Substitutions in a minibinder against a YfiR family protein

The starting design is a 64-residue minibinder of three helices. The first two lie mainly against a greasy helix near the target's N-terminus, while the third reaches along the following loop and a neighbouring patch bearing arginines. The target is a YfiR family protein from a Calditrichota bacterium. None of these designs was made or assayed, so structures and outcomes alike are computed.

Target sequence: MELTKLQKFLTVLLLLSTILYPQEMPVPVDIQYSLFQKILTYDRNLKSRGTEKLVVGIIYQEKFRMSLVAKDNFMAAFNASATKTIEGIAIECIAINIGDSKDITEKIADADVNILYVAPLRVPPLKEIADFCTEKQILTLSGVPDYIKSGLSVGIGQKGNKPEILINLKSAKAEGSNFSSNLLKLATVL

Starting binder sequence: SEEEELISAFLEPFSRKDRRDFRALYREFDRLVADGDEEGAAEAFQDLQDQTPIARRNARWAAQ

Computed backbone of the complex, before any changes:
């Protein structure tokens, strides 16, 4: 009885503390997915990344709820999409749980992906991911704007009450992308 | 109850799905505390804290 009362009081206090929790990924993943599908049509080198299909890997940490929910929502958006192709090339999406793994690049390599969507991560090893994806010519995407500022290539931020396309042009070129000027005019190029 | 009233008011601006997800996480947290599973309860509480910004973001976009 007393423990239940204390539990309830502590729960209320902790719920109130989350009011100030910052928004790491400002745009819902279903909106991100729709934008990424369109953005990819502007990459002149998209088809050269795969042979028969383009494999999108979604890296996430299953014990970090923001990461898990982002992965689930990305997969749900893919599964709900009427179109499973981009520019006539079949798209597959696979989830890659990196957990607290020391060998993140090995897990990415084993999945043999062409495109990597990076969900929100605790202690994100962004340099390691960016360097590996440059080496392997893997296009990086994320809904976390800070990740694009830190070396990933294509992201979705928020400008006012609208989504904003973010492109780290140096990183995108290093990963093998060739985005049209029409896309670059719509994007915020970092 | 006062607790239920506070939780309901806290959840009121959220989508039906996000309210449902939060209440499922809260029930699991409540159960783990009652069972004395301190490690499980701490993990469940972290999930509640992480769900709040997700629900707030979704509510903000739905209001636009």
């Amino acid at each position: 009885m007393e423990l239940t009362k204390l539990q309830k009081f502590l729960t209320v206090l902790l719920l109130l503390s989350t009011i100030l929790y910052p928004q790491e990924m400002p745009v819902p993943v279903d909106i991100q997915y729709s934008l990424f599908q369109k953005i990819l049509t502007y990459d002149r080198n998209l088809k050269s990344r795969g042979t028969e299909k383009l494999v999108v890997g979604i890296i996430y940490q299953e014990k970090f709820r923001m990461s898990l929910v982002a992965k689930d929502n990305f997969m749900a958006a893919f599964n709900a999409s009427a179109t499973k192709t981009i520019e006539g090339i079949a798209i597959e999406c696979i989830a890659i749980n990196i957990g607290d793994s020391k060998d993140i690049t090995e897990k990415i390599a084993d999945a043999d992906v062409n495109i990597l969507y990076v969900a929100p991560l605790r202690v994100p090893p962004l340099k390691e991911i960016a360097d590996f994806c440059t080496e392997k010519q893997i296009l990086t995407l994320s809904g976390v704007p800070d990740y694009i500022k830190s070396g990933l290539s294509v992201g979705i931020g928020q400008k006012g009450n609208k989504p904003e396309i973010l492109i780290n042009l140096k990183s995108a070129k290093a990963e093998g992308s060739n985005f049209s000027s029409n896309l670059l005019k719509l994007a915020t190029v970092l | 109850s006062e607790e239920e009233e506070l939780i309901s008011a806290f959840l009121e601006p959220f989508s039906r799905k996000d309210r449902r997800d939060f209440r499922a996480l809260y029930r699991e947290f409540d159960r783990l505390v009652a069972d004395g599973d301190e490690e499980g309860a701490a993990e469940a509480f972290q999930d509640l804290q992480d769900q709040t910004p997700i629900a707030r973001r979704n509510a903000r976009w739905a209001a636009q």

Each trial makes one substitution in the binder and is compared with its parent, the best design so far.

Binder Ile54, in the third helix, rests against target Met66 and Val69. What does p.Ile54Leu do?

Prediction: The modelled interaction gets much weaker, and no reliable pose emerges. Leucine is equally large and greasy, so the position of the branch probably matters.

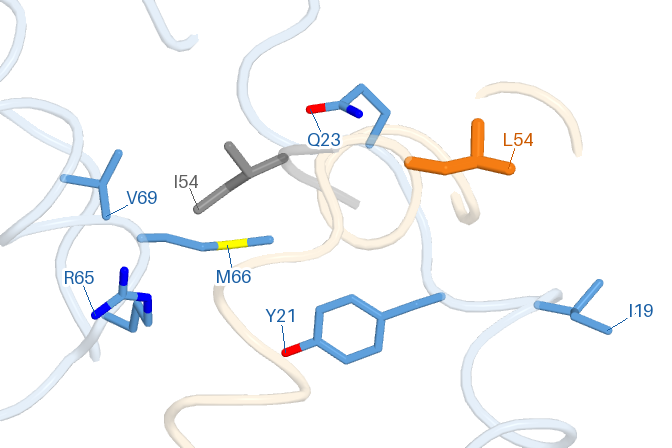
p.Ile54Leu overlaid on the earlier pose near target Met66 and Val69, with the old side chain gray, the new one orange and target residues blue. Dashes in these pictures mark polar contacts in a single prediction; the text follows the consensus of the predictions, so the two can differ.

Binder Arg57 lies along the target loop from Gln23 to Pro28, hydrogen-bonding to its Met25 backbone. How does p.Arg57Trp fare?

Prediction: It is far inferior by the score and cannot be placed with confidence. A rigid ring may be unable to follow the loop as arginine does.

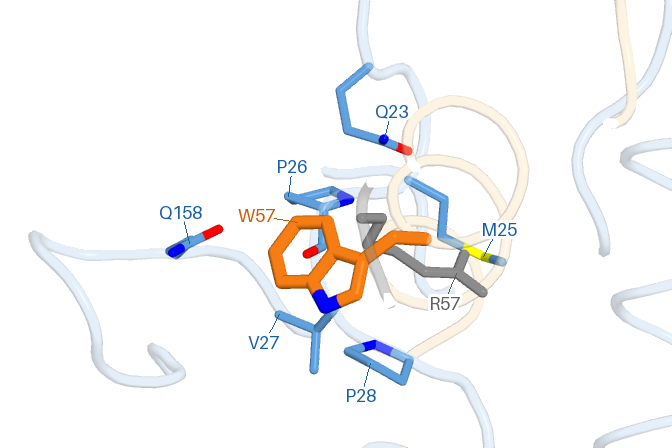
p.Arg57Trp overlaid on the earlier pose, beside target Met25 to Pro28.

Binder Ile7, in the first helix, has no steady contact with the target. What follows from p.Ile7Phe?

Prediction: A much weaker modelled interaction results, with an uncertain pose. The contacts do not explain why.

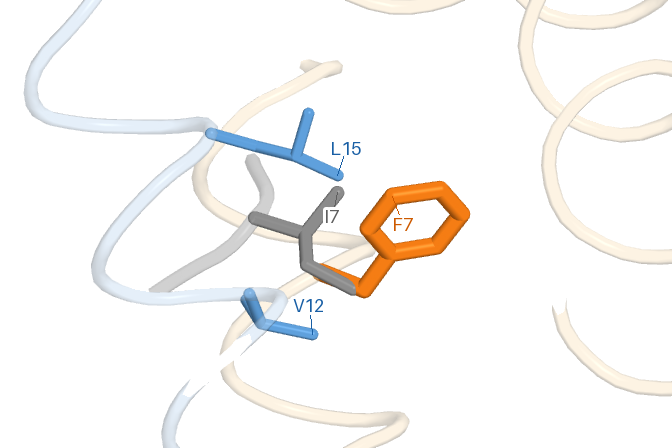
p.Ile7Phe with target Val12 and Leu15.

What if p.Arg57Ile puts a branched hydrocarbon where arginine touches the target loop and bonds to its Met25?

Prediction: The variant is far inferior by the score, without a dependable pose. Isoleucine's side chain cannot donate that hydrogen bond, which likely contributes.

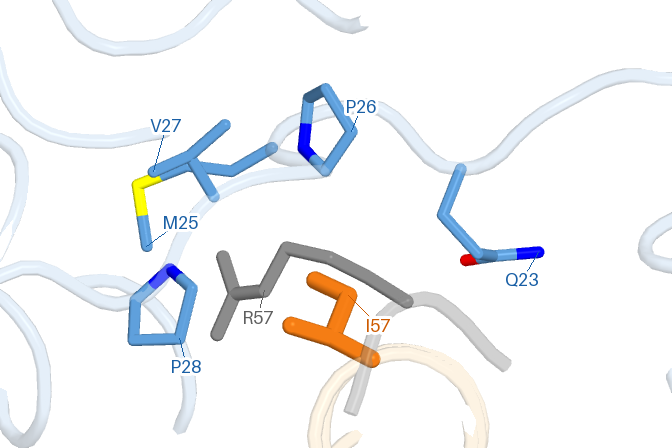
p.Arg57Ile with target Gln23 and Met25 to Pro28.

Binder Glu3, in the first helix, forms a salt bridge with target Lys8. How does p.Glu3Trp compare?

Prediction: The modelled interaction weakens sharply, and its geometry is unresolved. Losing the charge pair or accommodating the bulky indole could be responsible.

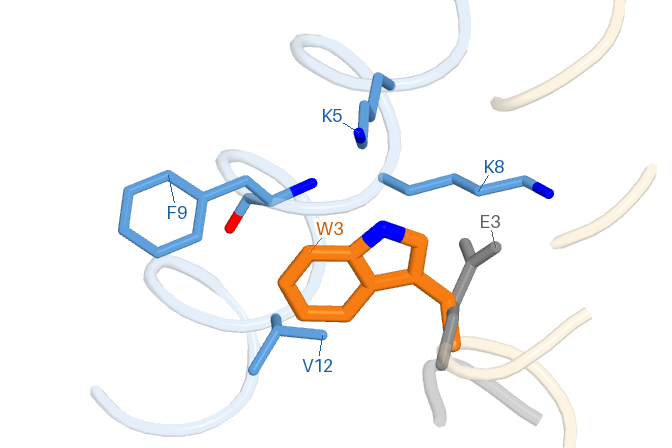
p.Glu3Trp overlaid on the earlier pose, near target Lys8 and Phe9.

Binder Thr52, in the third helix, only grazes target Thr18. What comes of p.Thr52Gln?

Prediction: It is about level by the score and is not kept. Glutamine hydrogen-bonds to target Thr18 and the target Leu15 backbone, but binder Arg56 loses its bond to the target Ile19 backbone, perhaps cancelling the gain.

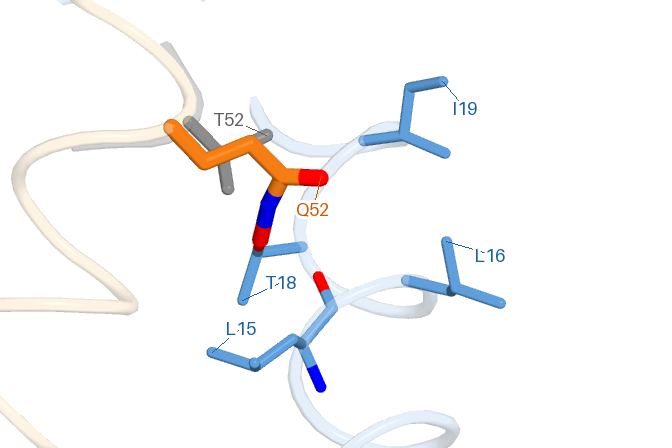
p.Thr52Gln with target Leu15, Thr18 and Ile19.

Binder Asp50, in the third helix, touches target Phe64 and Arg65 and pairs with target Arg122. What does the charge reversal p.Asp50Lys do?

Prediction: The modelled interaction becomes far weaker, with no trustworthy pose. The two arginines plausibly repel lysine.

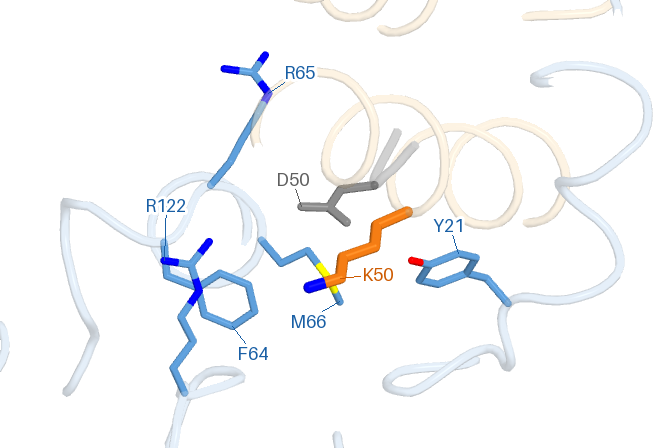
p.Asp50Lys with target Phe64, Arg65 and Arg122.

What happens when p.Thr52Ile replaces the threonine that brushes target Thr18?

Prediction: This design is far superior by the score and becomes the best design so far. Isoleucine nestles against target Leu15 and Tyr21, suggesting that this spot rewards nonpolar packing more than added hydrogen bonds. Other contacts rearrange: binder Gln49 gains target Tyr21, while binder Phe22 leaves target Leu15.

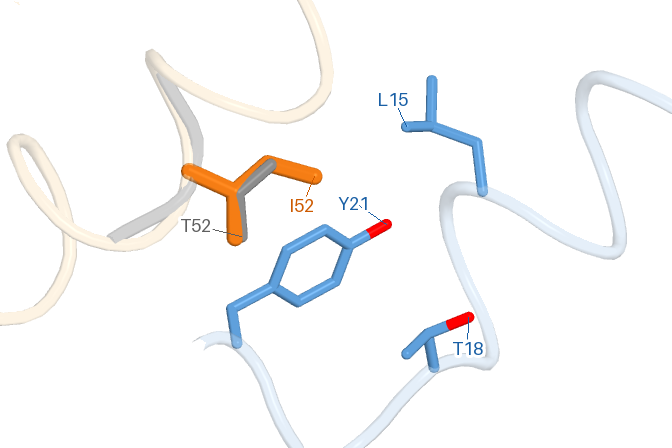
p.Thr52Ile with target Leu15, Thr18 and Tyr21.

With Ile52 carried forward, nearby binder Gln49 leans on target Leu15 and Tyr21. How does p.Gln49Gly fare?

Prediction: The modelled interaction gets much weaker. Glycine merely skims target Leu16, and the salt bridge from binder Glu3 to target Lys8 disappears. Removing the side chain probably costs both packing and helix stability.

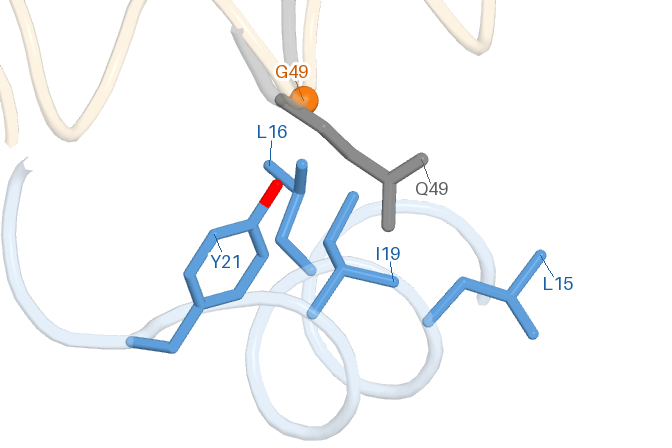
p.Gln49Gly with target Leu15, Leu16 and Tyr21.

Binder Arg57 still follows the target loop and bonds to its Met25 backbone. What does p.Arg57Val do?

Prediction: It is inferior by the score. Valine keeps most of the loop contacts but loses target Met25, hydrogen bond included. All three replacements are consistent with a preference for arginine's long, flexible donor.

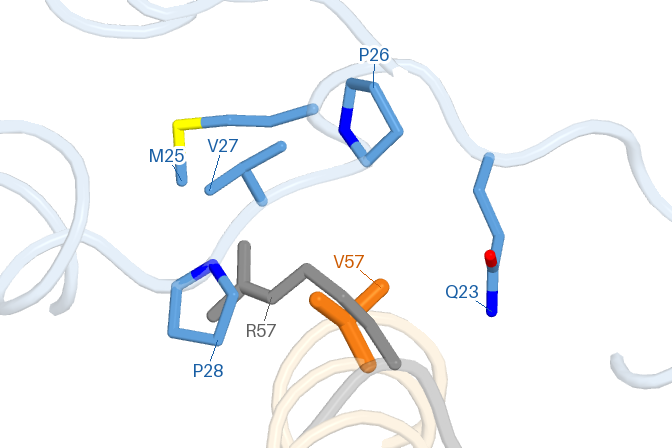
p.Arg57Val with target Gln23 and Met25 to Pro28.

Binder Phe45, in the third helix, covers target Thr11 and Leu15. What is the effect of p.Phe45Arg?

Prediction: The modelled interaction gets weaker. Arginine hydrogen-bonds to target Thr11 and touches target Leu14 instead of Leu15. A charged group seems a poor exchange for a ring on this greasy surface.

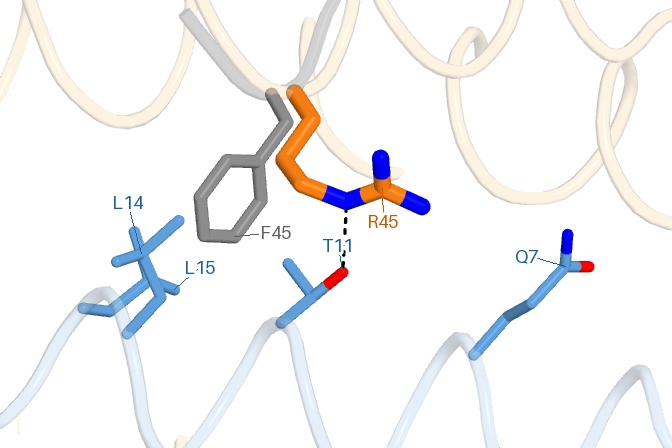
p.Phe45Arg with target Thr11, Leu14 and Leu15.

One turn along, binder Leu48 also meets target Leu15. How does p.Leu48Phe compare?

Prediction: By the score, it is far inferior. Phenylalanine finds no lasting target contact and the binder shifts, suggesting that the ring does not fit leucine's space.

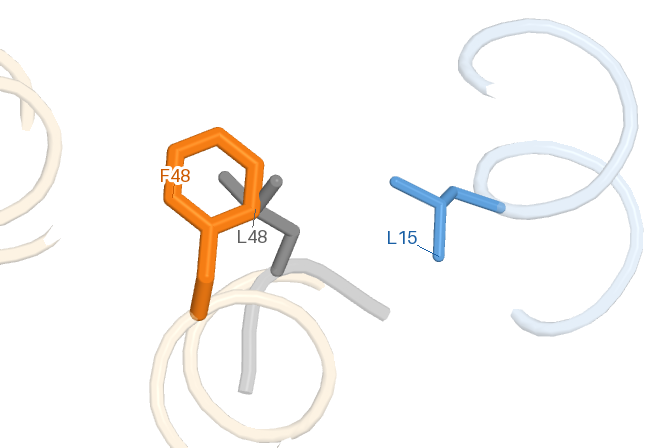
p.Leu48Phe with target Leu15.

Binder Pro53, in the third helix, contacts target Tyr21, Gln23 and Met66, with a backbone hydrogen bond to that glutamine. What follows from p.Pro53Lys?

Prediction: The modelled interaction gets stronger, and Lys53 joins Ile52 in the best design so far. Lysine keeps the backbone bond, lies against target Thr18 and Tyr21, and forms a salt bridge with target Glu24. That pairing, and perhaps removing proline from a helix, may outweigh the lost bridge between binder Asp50 and target Arg122.

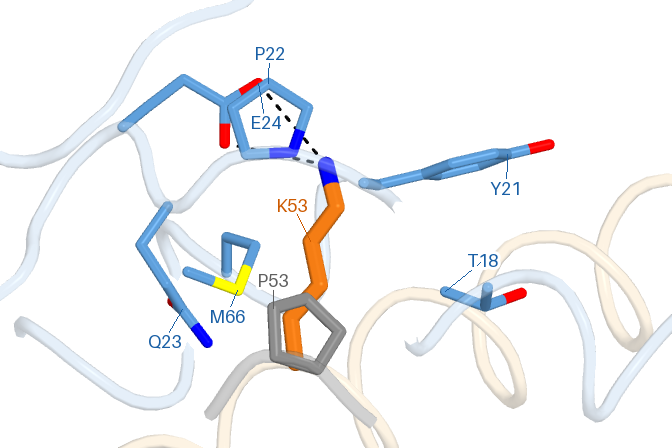
p.Pro53Lys with target Thr18, Tyr21, Gln23 and Glu24.

Binder Leu25, in the second helix, presses against target Arg65. What does p.Leu25Ile do?

Prediction: The result is far inferior by the score. Isoleucine hardly reaches that arginine, which also loses its salt bridge with binder Asp21, though it gains one with binder Asp47. Branching nearer the backbone may leave the arginine less well supported.

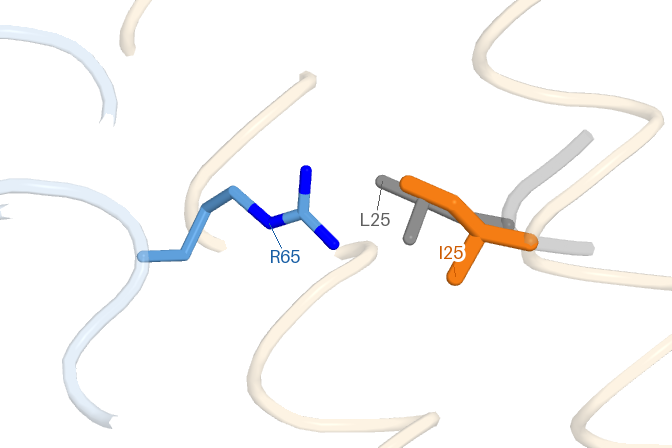
p.Leu25Ile with target Arg65.

Binder Leu6, in the first helix, sits among target Phe9, Val12, Leu13 and Leu16. How does p.Leu6Val fare?

Prediction: The modelled interaction is essentially unchanged, and leucine stays. Valine makes only glancing contact with target Val12 and Leu16, so the fuller packing appears dispensable.

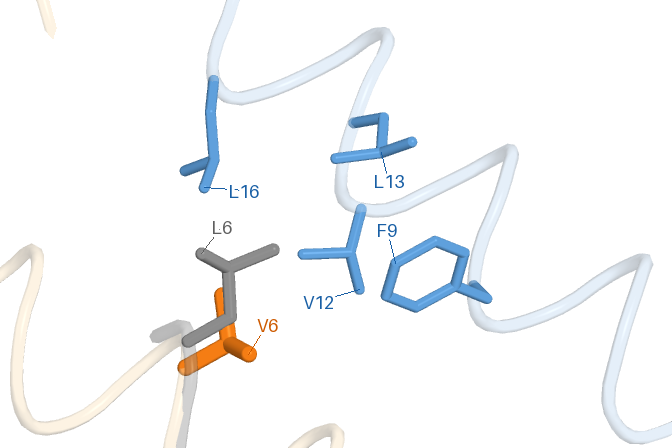
p.Leu6Val with target Phe9, Val12, Leu13 and Leu16.

Binder Glu3 now touches target Lys8 and Phe9 without a salt bridge. What comes of p.Glu3Tyr?

Prediction: The two designs are comparable by the score, and glutamate stays. Tyrosine touches the same residues, suggesting that a negative charge is not essential here.

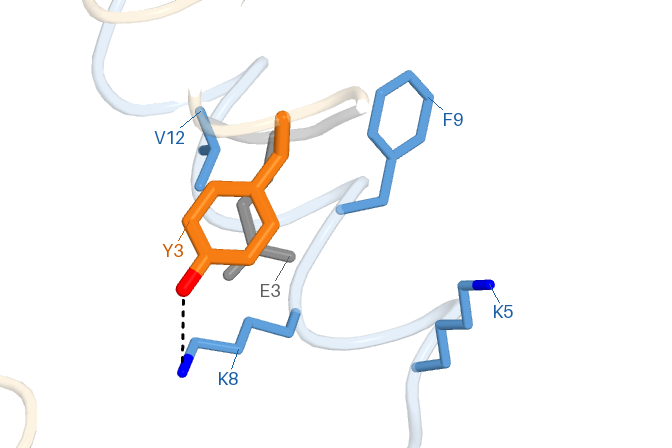
p.Glu3Tyr with target Lys8 and Phe9.

What if p.Glu3Gln puts an amide in place of that glutamate beside target Lys8 and Phe9?

Prediction: The modelled interaction gets far weaker. The binder moves, glutamine meets target Gln7 instead, and binder Leu6 loses target Val12 and Leu16. Since neutral tyrosine is tolerated, charge alone cannot explain this, and the cause of the shift is unclear.

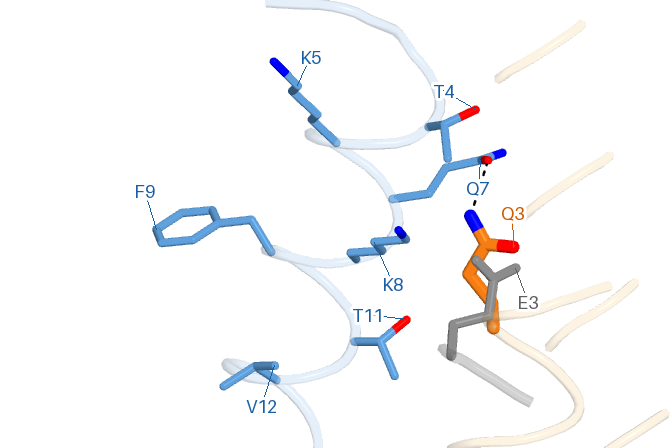
p.Glu3Gln with target Gln7, Lys8 and Phe9.

Binder Phe10, in the first helix, spans target Leu16 and Ile19. How does p.Phe10Leu compare?

Prediction: It proves far inferior by the score. Leucine retains only target Leu16, and binder Glu2 and Glu3 lose target Phe9. The ring's reach probably helps seat this helix.

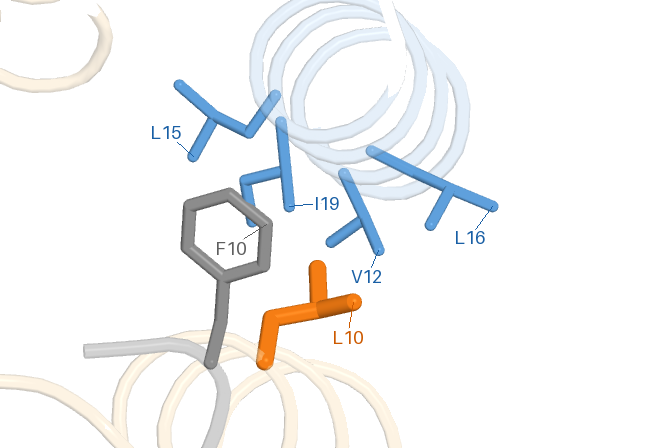
p.Phe10Leu with target Leu16 and Ile19.

The best design overall carries p.Thr52Ile and p.Pro53Lys. It is far superior to the start by the score, and its interface is predicted with confidence.

Final binder sequence: SEEEELISAFLEPFSRKDRRDFRALYREFDRLVADGDEEGAAEAFQDLQDQIKIARRNARWAAQ

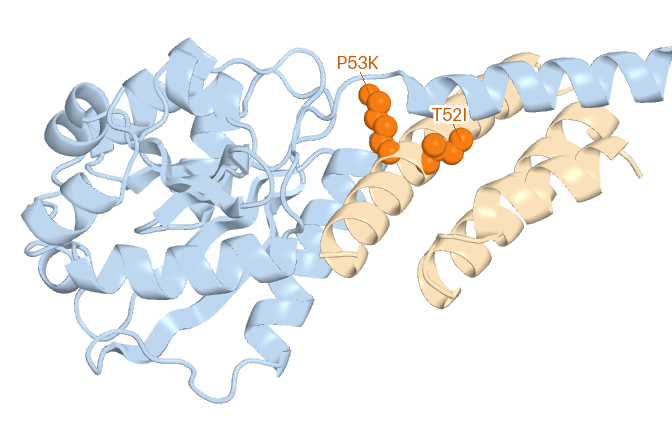
The final complex, with the target pale blue, the binder pale orange and the side chains from p.Thr52Ile and p.Pro53Lys as orange spheres.

What does this target want from a binder? Along its greasy helix, the predictions favor nonpolar binder side chains: isoleucine at 52, phenylalanine at 10 and 45, and leucine at 48, with glutamine kept at 49. Along its loop, they favor long, positive side chains, with binder Lys53 pairing with target Glu24 and binder Arg57 bonding to the backbone. Binder Arg56 and Trp61 also grip this region in the model, though neither is varied. Around target Arg65 and Met66, they favor binder Leu25, Ile54 and an acidic Asp50.

The predictions argue against exchanging leucine and isoleucine at binder positions 25 and 54, adding rings at 7, 48 or 57, placing positive charge at 45 or 50, and using glycine at 49. Position 6 tolerates the smaller valine, while position 3 accepts tyrosine but fares badly with tryptophan or glutamine.